A methionine at the very tip of the target's chain lends its flexible, oily side chain to the site considered here, where a helix lies beside several strands. The target is a bacterial VapC family toxin from a type II toxin-antitoxin system, and the binder is a helical miniprotein of 80 residues. Every structure and outcome below reflects how a predictive model sees the interface, and none comes from an experiment.

Target sequence: MSLTFDTGALIGLERRRHAIRKVFVTAIENDVPIVVPTVVIAEWWRRGAHEKERAAILRSVRVEALGVHTARLAGIAVGLVPGAGTIDAIVMASAALRGDTVYTSDLDDLARLRDRVPEFAAVQVLPA

Starting binder: HLNVAPLVSKIRKYRRNPRYRRHFRALERRAEALLRRVEREGDEPYRREFERVVRALERLLRKAGVPKGEVGFVVGTLRA

Folding the sequences together gives this model.
Amino acid sequence: MSLTFDTGALIGLERRRHAIRKVFVTAIENDVPIVVPTVVIAEWWRRGAHEKERAAILRSVRVEALGVHTARLAGIAVGLVPGAGTIDAIVMASAALRGDTVYTSDLDDLARLRDRVPEFAAVQVLPA
Amino acid sequence: HLNVAPLVSKIRKYRRNPRYRRHFRALERRAEALLRRVEREGDEPYRREFERVVRALERLLRKAGVPKGEVGFVVGTLRA
Repeated sequence: MSLTFDTGALIGLERRRHAIRKVFVTAIENDVPIVVPTVVIAEWWRRGAHEKERAAILRSVRVEALGVHTARLAGIAVGLVPGAGTIDAIVMASAALRGDTVYTSDLDDLARLRDRVPEFAAVQVLPA
Repeated sequence: HLNVAPLVSKIRKYRRNPRYRRHFRALERRAEALLRRVEREGDEPYRREFERVVRALERLLRKAGVPKGEVGFVVGTLRA
């Protein structure tokens, strides 16, 4: 079992929101990997404020580089769902290939991808 | 506050197990009935039943061969 966190989940964790913090701590305590795609890091990381806390979060997660197979699946998803974000599609494709539960602050957008892309149908999407 | 809706969602994830599908579906129906009662009457009368369903889920996950860390995570997030 592993989990996937998107940018909204990481921001919620930084803001110490109870629900996502409970998920984070419980996963670590039970040796459940938290996977963060590198494109999420690119969207999340900014110069300046919060770098110490963000570095601590990075040490606690498994960072996944974007492979060609995941990228192709994300491209198929963007083609099927008009208006879908490329990063959202990569997050869903990454989770689908591992069978992860996805934690997100943007439930409606990821649920739309889940509901319209056959390869994403089994991906559980939960609010951060 | 009782995490009954999350309980239903967690059980639904595991009903795709072909060997234990009937057991998970029975537990799902029990959790759904509990959810309807909690929504109608509030949490407090149903705290013990919630805990019994969570324990039943824990036992079923272990019987189904779900890894210990995954069982601990599922149960831990429900017991907030």

At the start, the binder leans on its fourth helix. From there, F73 nestles among the target's M1, L3, V23, T26, A27 and V32, a mostly nonpolar patch. The binder's E70 rests against the target's M1, and its T77 against the target's T26. Each trial makes substitutions in the binder on top of the current lead, which is initially this design.

The first trial is K13L/F73W/G76D, and its predicted effect on binding is strongly unfavorable. The model no longer places the binder with confidence. K13, on the first helix, had only grazed the target's M1, T101 and Q124, and G76, on the fourth, had grazed its K22 and T26. Tryptophan may be too large for the space F73 fills, though any of the substitutions could contribute.

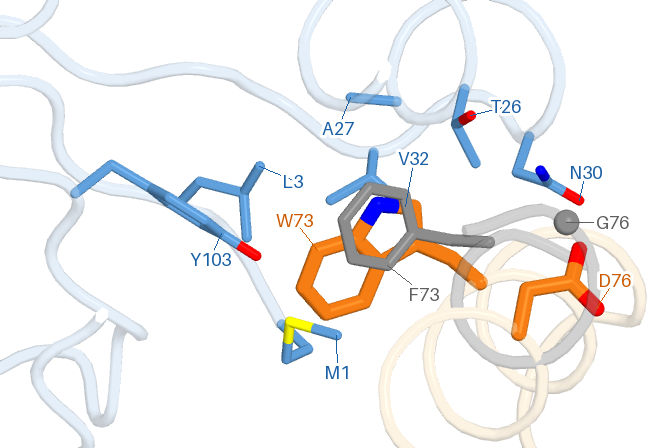
F73W and G76D, with old side chains in gray, new ones in orange and target residues, including M1, L3, T26 and V32, in blue. In every panel, a dashed line is a polar contact in that particular model; only those that persist from model to model count as bonds in the text.

With G69K/E70K/T77N, the binder is predicted to underperform the current lead badly, and it has no reliable pose. All of these positions lie on the fourth helix, with G69 just brushing the target's N30 and V32. Asparagine lacks the methyl group that T77 can offer the target's T26, and the lysines bring positive charge close to nonpolar surface. Either change might disturb the fit.

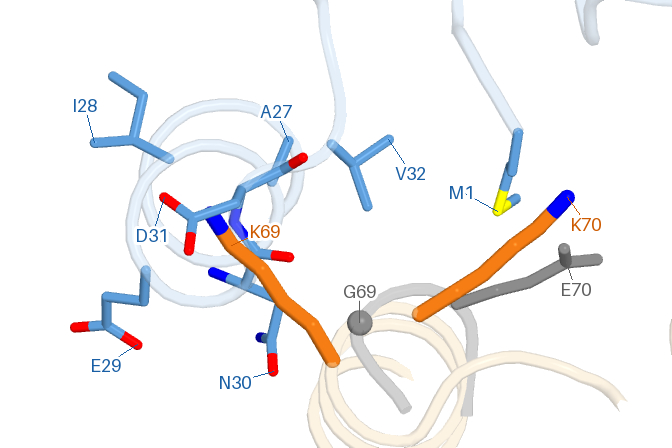
E70K and G69K, laid onto the earlier pose, near the target's M1, N30 and V32.

Carrying K13E/E70K/F73R, the modelled complex appears far less stable than the current lead. Its arrangement is too uncertain to read contacts from. Arginine in place of F73 would put a charge among the target's L3, V23 and V32, which cannot compensate it for lost water. That is a plausible cost, but charges also reverse at binder positions 13 and 70.

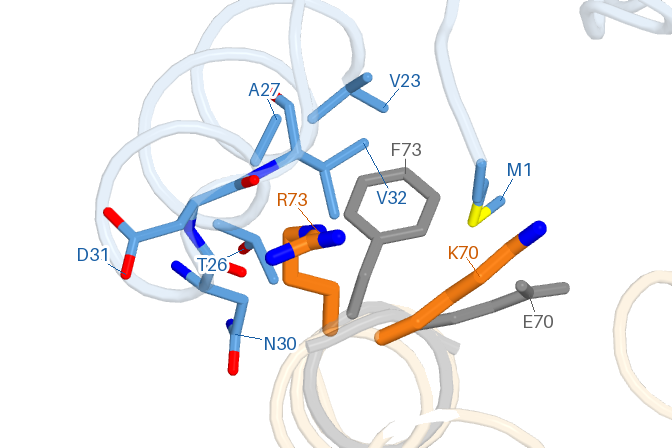
F73R and E70K, overlaid on the earlier pose, with the target's M1, V23, T26 and V32.

For S9Q/F73Q/G76Q, the expected effect on binding is heavily negative, and no dependable pose emerges. S9, on the first helix, had scarcely reached the target's Q124, so the main contacts at stake belong to F73. Glutamine is neutral, but its amide needs hydrogen-bond partners and is probably a poor stand-in for a flat, nonpolar ring.

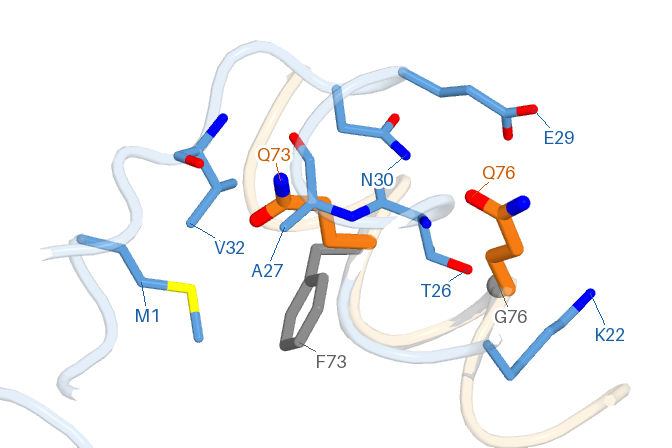
F73Q and G76Q, set on the earlier pose, beside the target's K22, T26, A27 and V32.

The V66I/G69S/E70D binder is predicted to fall short of the current lead, and its placement is uncertain. These are modest chemical changes. V66, in the loop before the fourth helix, had no lasting contact with the target, and serine adds little bulk at 69. Aspartate keeps the charge of E70 but is a methylene shorter, so it may reach the target's M1 less well.

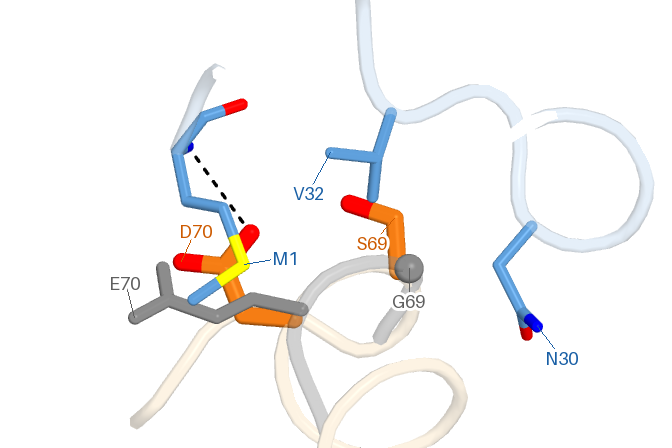
E70D and G69S beside the target's M1, N30 and V32.

With K13S/G76Q, the computed complex looks about as stable as the current lead. The binder's Q76 lies against the target's T26 and hydrogen bonds to its N30, a natural pairing of amides, and F73 also reaches that asparagine. Meanwhile T77 loses the target's T26, and S13 makes no steady contact. Gains and losses seem to cancel, and the starting design stays. Glutamine can evidently fit at 76, so it is a less likely culprit in S9Q/F73Q/G76Q.

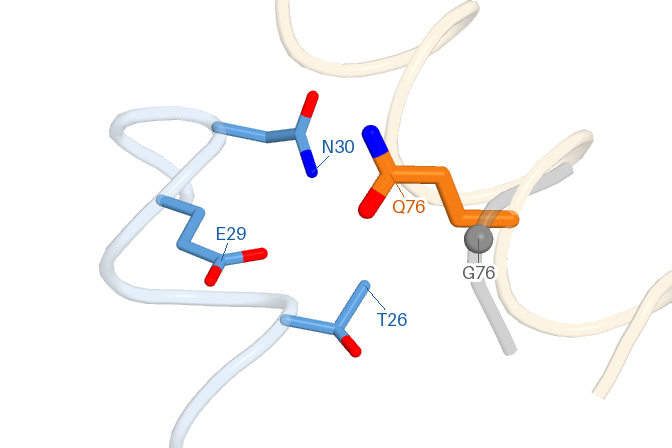
G76Q with the target's T26, E29 and N30.

The predicted effect of E70I/F73Q/G76E on binding is sharply unfavorable. No pose can be trusted. Isoleucine might seem a suitable neighbor for the target's M1, but it arrives with the loss of the F73 ring and a new charge near the target's T26. The trial therefore says little about position 70 itself.

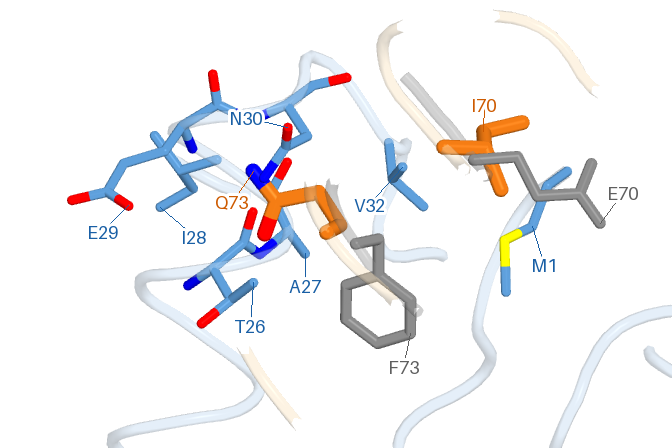
F73Q and E70I, placed on the earlier pose, near the target's M1, T26, A27 and V32.

Given P6V/K13R, the binder is predicted to outperform the current lead. Both substitutions sit on the first helix. Where lysine made only glancing contact, R13 donates a hydrogen bond to the backbone of the target's G99, a job suited to its long reach and guanidinium group. The binder's backbone also gains hydrogen bonds, from S9 to the target's Q124 and from R79 to its K22. Neither proline nor valine at 6 touches the target steadily, but valine restores a backbone NH and could help the helix settle. The credit cannot be divided, and both substitutions go forward in the new lead.

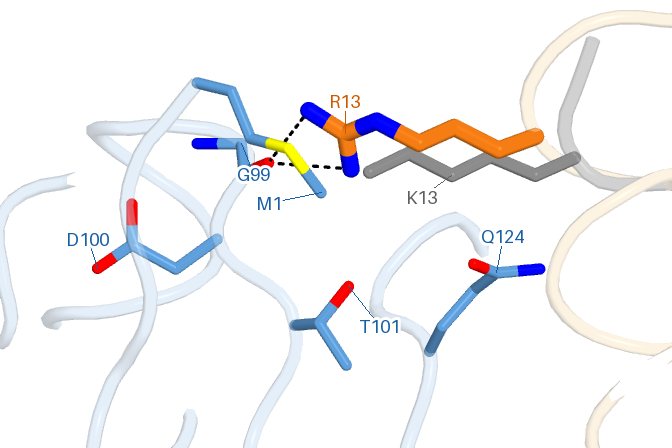
K13R among the target's G99, D100, T101 and Q124.

Carrying S9D/E70V, the complex is modelled as much less stable than the current lead, with no settled pose. The S9 backbone had bonded to the target's Q124, and E70 had rested on its M1. Aspartate and valine are both short and relatively poor helix formers, so they may unsettle these regions while offering little reach. The earlier contacts do not show which matters more.

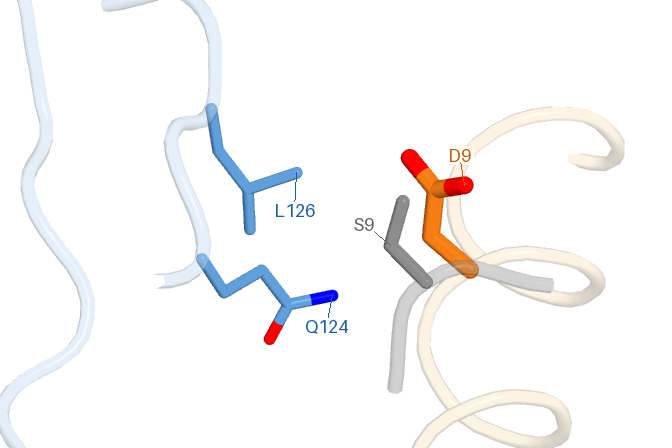
S9D next to the target's Q124 and L126.

For L78I/A80G, the computed effect on binding is severely unfavorable, and the binder's position becomes uncertain. L78 ends the fourth helix and A80 ends the chain, each only skimming the target's K22. Such faint contacts do not explain so large a loss. A branched isoleucine and a flexible glycine might loosen the backbone around the binder's R79, which bonds to that lysine.

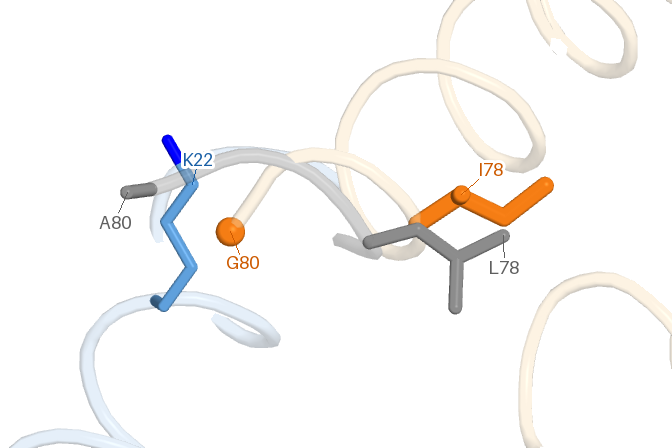
A80G and L78I near the target's K22.

The G72T/F73Y binder is expected to perform far below the current lead. It finds no convincing pose. Tyrosine keeps the ring of F73 but adds a hydroxyl, which may be hard to accommodate in the target's nonpolar patch. Threonine also adds bulk on the fourth helix, where G72 lay close to the target's T26 and N30, so the hydroxyl cannot take sole blame.

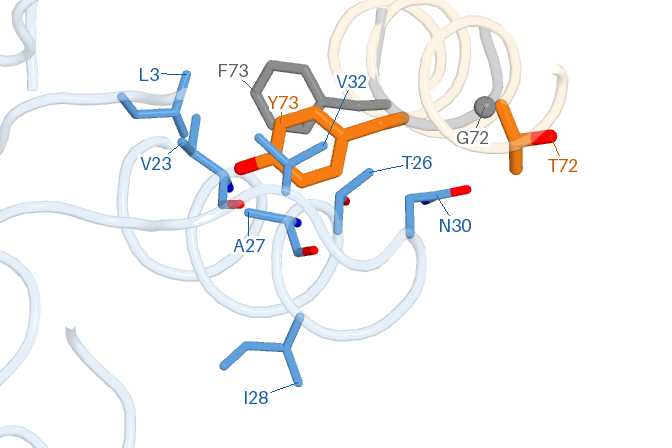
F73Y and G72T, superposed on the earlier pose, with the target's L3, V23, T26 and N30.

With S9I/F73M/A80M, the predicted complex is far less stable than the current lead, and its geometry is unresolved. Methionine keeps position 73 hydrophobic but swaps a rigid ring for a flexible chain, hinting that shape matters as well as oiliness. The other substitutions add bulk near the target's Q124 and K22 and could share the responsibility.

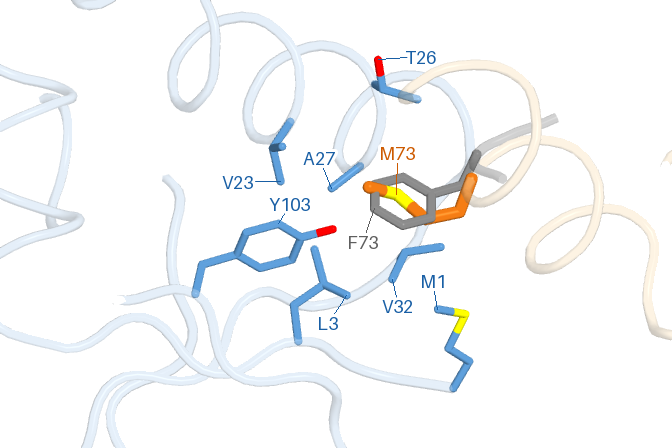
F73M amid the target's M1, L3, V23, T26, V32 and Y103.

S9L/G69A has an unfavorable predicted effect on binding. The binder's L9 keeps the backbone hydrogen bond to the target's Q124 and adds packing against its L126, while A69 brushes the target's N30 and V32 much as glycine did. These contacts do not account for the decline, and they show that an added hydrophobic contact need not mean a better design.

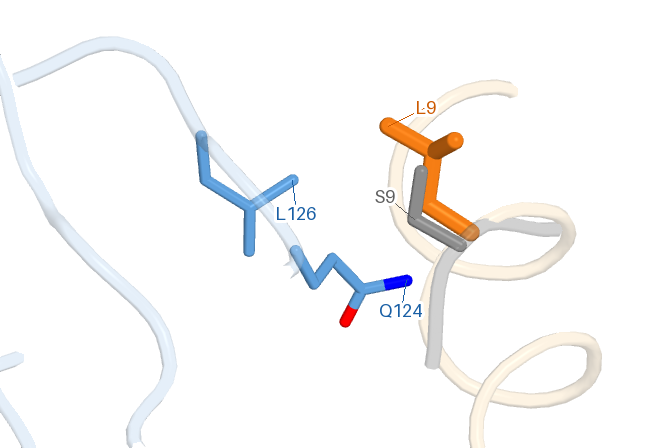
S9L beside the target's Q124 and L126.

With S9E/K10W/E70W, the binder is predicted to outperform the current lead by a wide margin. On the first helix, K10 had only skimmed the target's Y103, Q124 and L126, whereas W10 lies against its T101, Q124 and L126. The binder's E9 keeps the backbone bond to Q124 and also leans on L126. On the fourth helix, W70 covers the target's M1, L3 and V32, where glutamate reached only M1. Broad indole rings plausibly suit these surfaces because they bury more of them, although no substitution is tested alone.

Neighboring contacts shift too. The binder's V6 now meets the target's P127, and F73 trades the target's M1 for its Y103. R13 gives up the target's G99 and bonds to its T101 and Q124. All three substitutions are carried into the new lead.

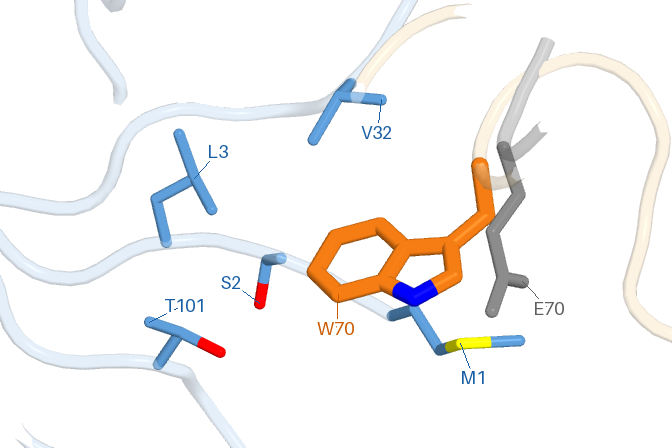
E70W with the target's M1, S2, L3, V32 and T101.

Carrying V6Q/P67A/G72T, the modelled complex appears less stable than the current lead. V6 had packed against the target's L126 and P127, and the more polar glutamine keeps only L126. In the binder's loop, alanine loses the contact P67 made with the target's M1. T72 gains the target's N30, but F73 slips away from its Y103. The lost nonpolar packing seems to outweigh the gain.

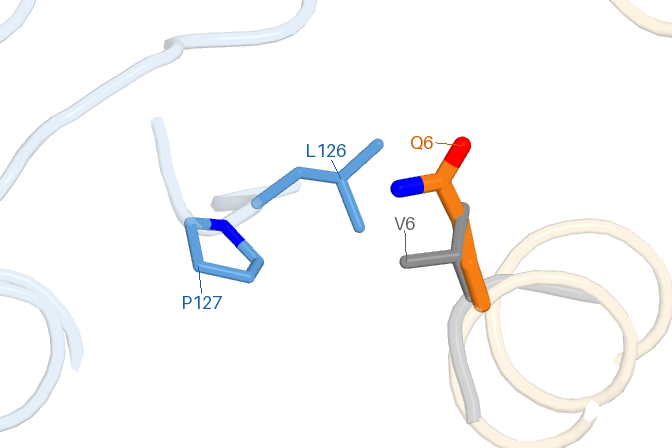
V6Q near the target's L126 and P127.

The computed effect of E9H/G69Y/G76L on binding is strongly adverse. The binder's H9 keeps the contacts of glutamate, Y69 hydrogen bonds to the backbone of the target's M1 and rests on its V32, and L76 meets its T26. Against these gains, F73 loses the target's Y103. Bulk replacing the glycines may shift the fourth helix, but the contacts alone do not explain the size of the drop.

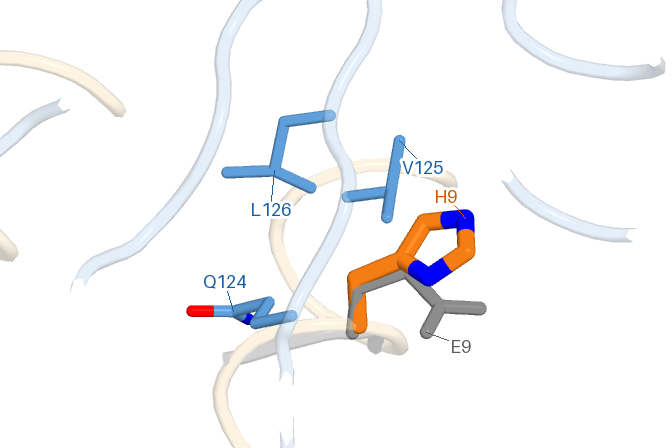
E9H alongside the target's Q124, V125 and L126.

The R13Y/F73D binder is predicted to trail the current lead by a long way, with no credible pose. Tyrosine removes the guanidinium that bonded to the target's T101 and Q124. Aspartate puts a short, charged group where the ring lay among the target's L3, V23, V32 and Y103. Both helices probably suffer.

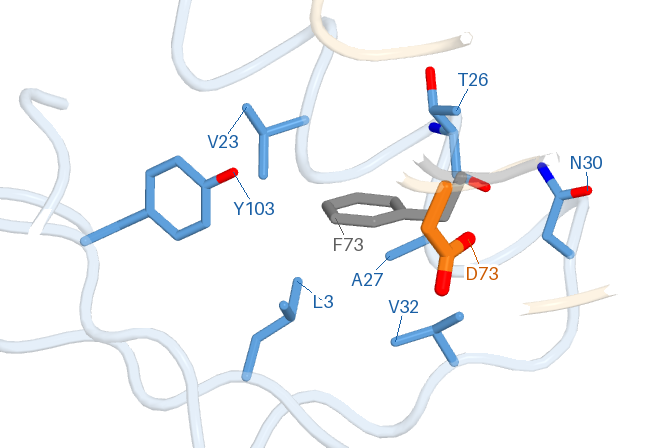
F73D, mapped onto the earlier pose, among the target's L3, V23, T26, V32 and Y103.

With V6W/F73M/R79Q, the complex is computed to be much less stable than the current lead, and the binder cannot be placed reliably. Tryptophan may crowd the target's L126 and P127, where valine fitted, and methionine again replaces the F73 ring. R79, in the binder's tail, bonded to the target's K22 through its backbone, which glutamine could in principle still do.

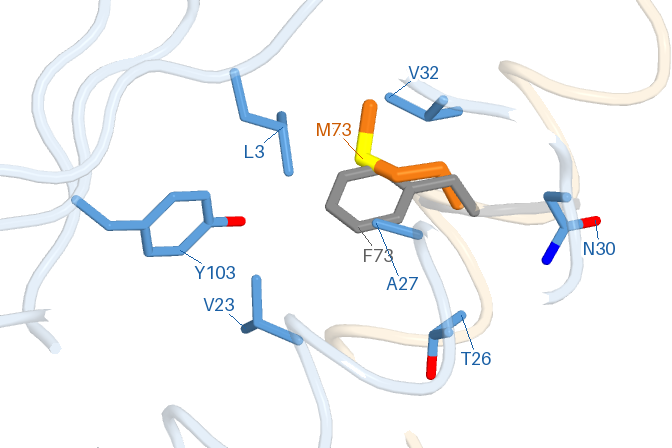
F73M, laid over the earlier pose, with the target's L3, V23, A27, V32 and Y103.

The best design overall is therefore the starting binder plus P6V/S9E/K10W/K13R/E70W. It has a confidently modelled interface and is predicted to bind far better than the start.

Final binder: HLNVAVLVEWIRRYRRNPRYRRHFRALERRAEALLRRVEREGDEPYRREFERVVRALERLLRKAGVPKGWVGFVVGTLRA

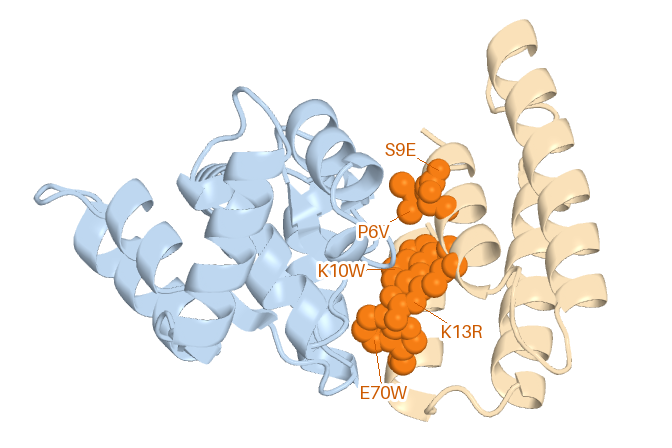
The final complex, with the target in pale blue, the binder in pale orange and side chains that differ from the start as orange spheres.

The predictions favor a binder that covers this target's nonpolar surface with two helices. On the fourth, they favor phenylalanine at 73, against the target's L3, V23, T26, A27, V32 and Y103. Every design that replaces it fares far worse, though each carries other substitutions too. Beside it, the best design has a broad tryptophan at 70 over the target's M1, L3 and V32, a loop proline at 67 on M1, and threonine at 77 against V23 and T26. Its backbone at 79 bonds to the target's K22.

On the first helix, the favored combination is a compact valine at 6 for the target's L126 and P127, and tryptophan at 10 across its T101, Q124 and L126. Glutamate at 9 reaches L126 while its backbone bonds to Q124, and arginine at 13 supplies hydrogen bonds to T101 and Q124.

The predictions argue against charge, polarity or a different shape at binder position 73, and they suggest caution in altering the end of the chain. They show no benefit from replacing the glycines at 69, 72 and 76, although glutamine at 76 is tolerated in one design. New contacts at the rim appear to be worth little when the central packing gives way.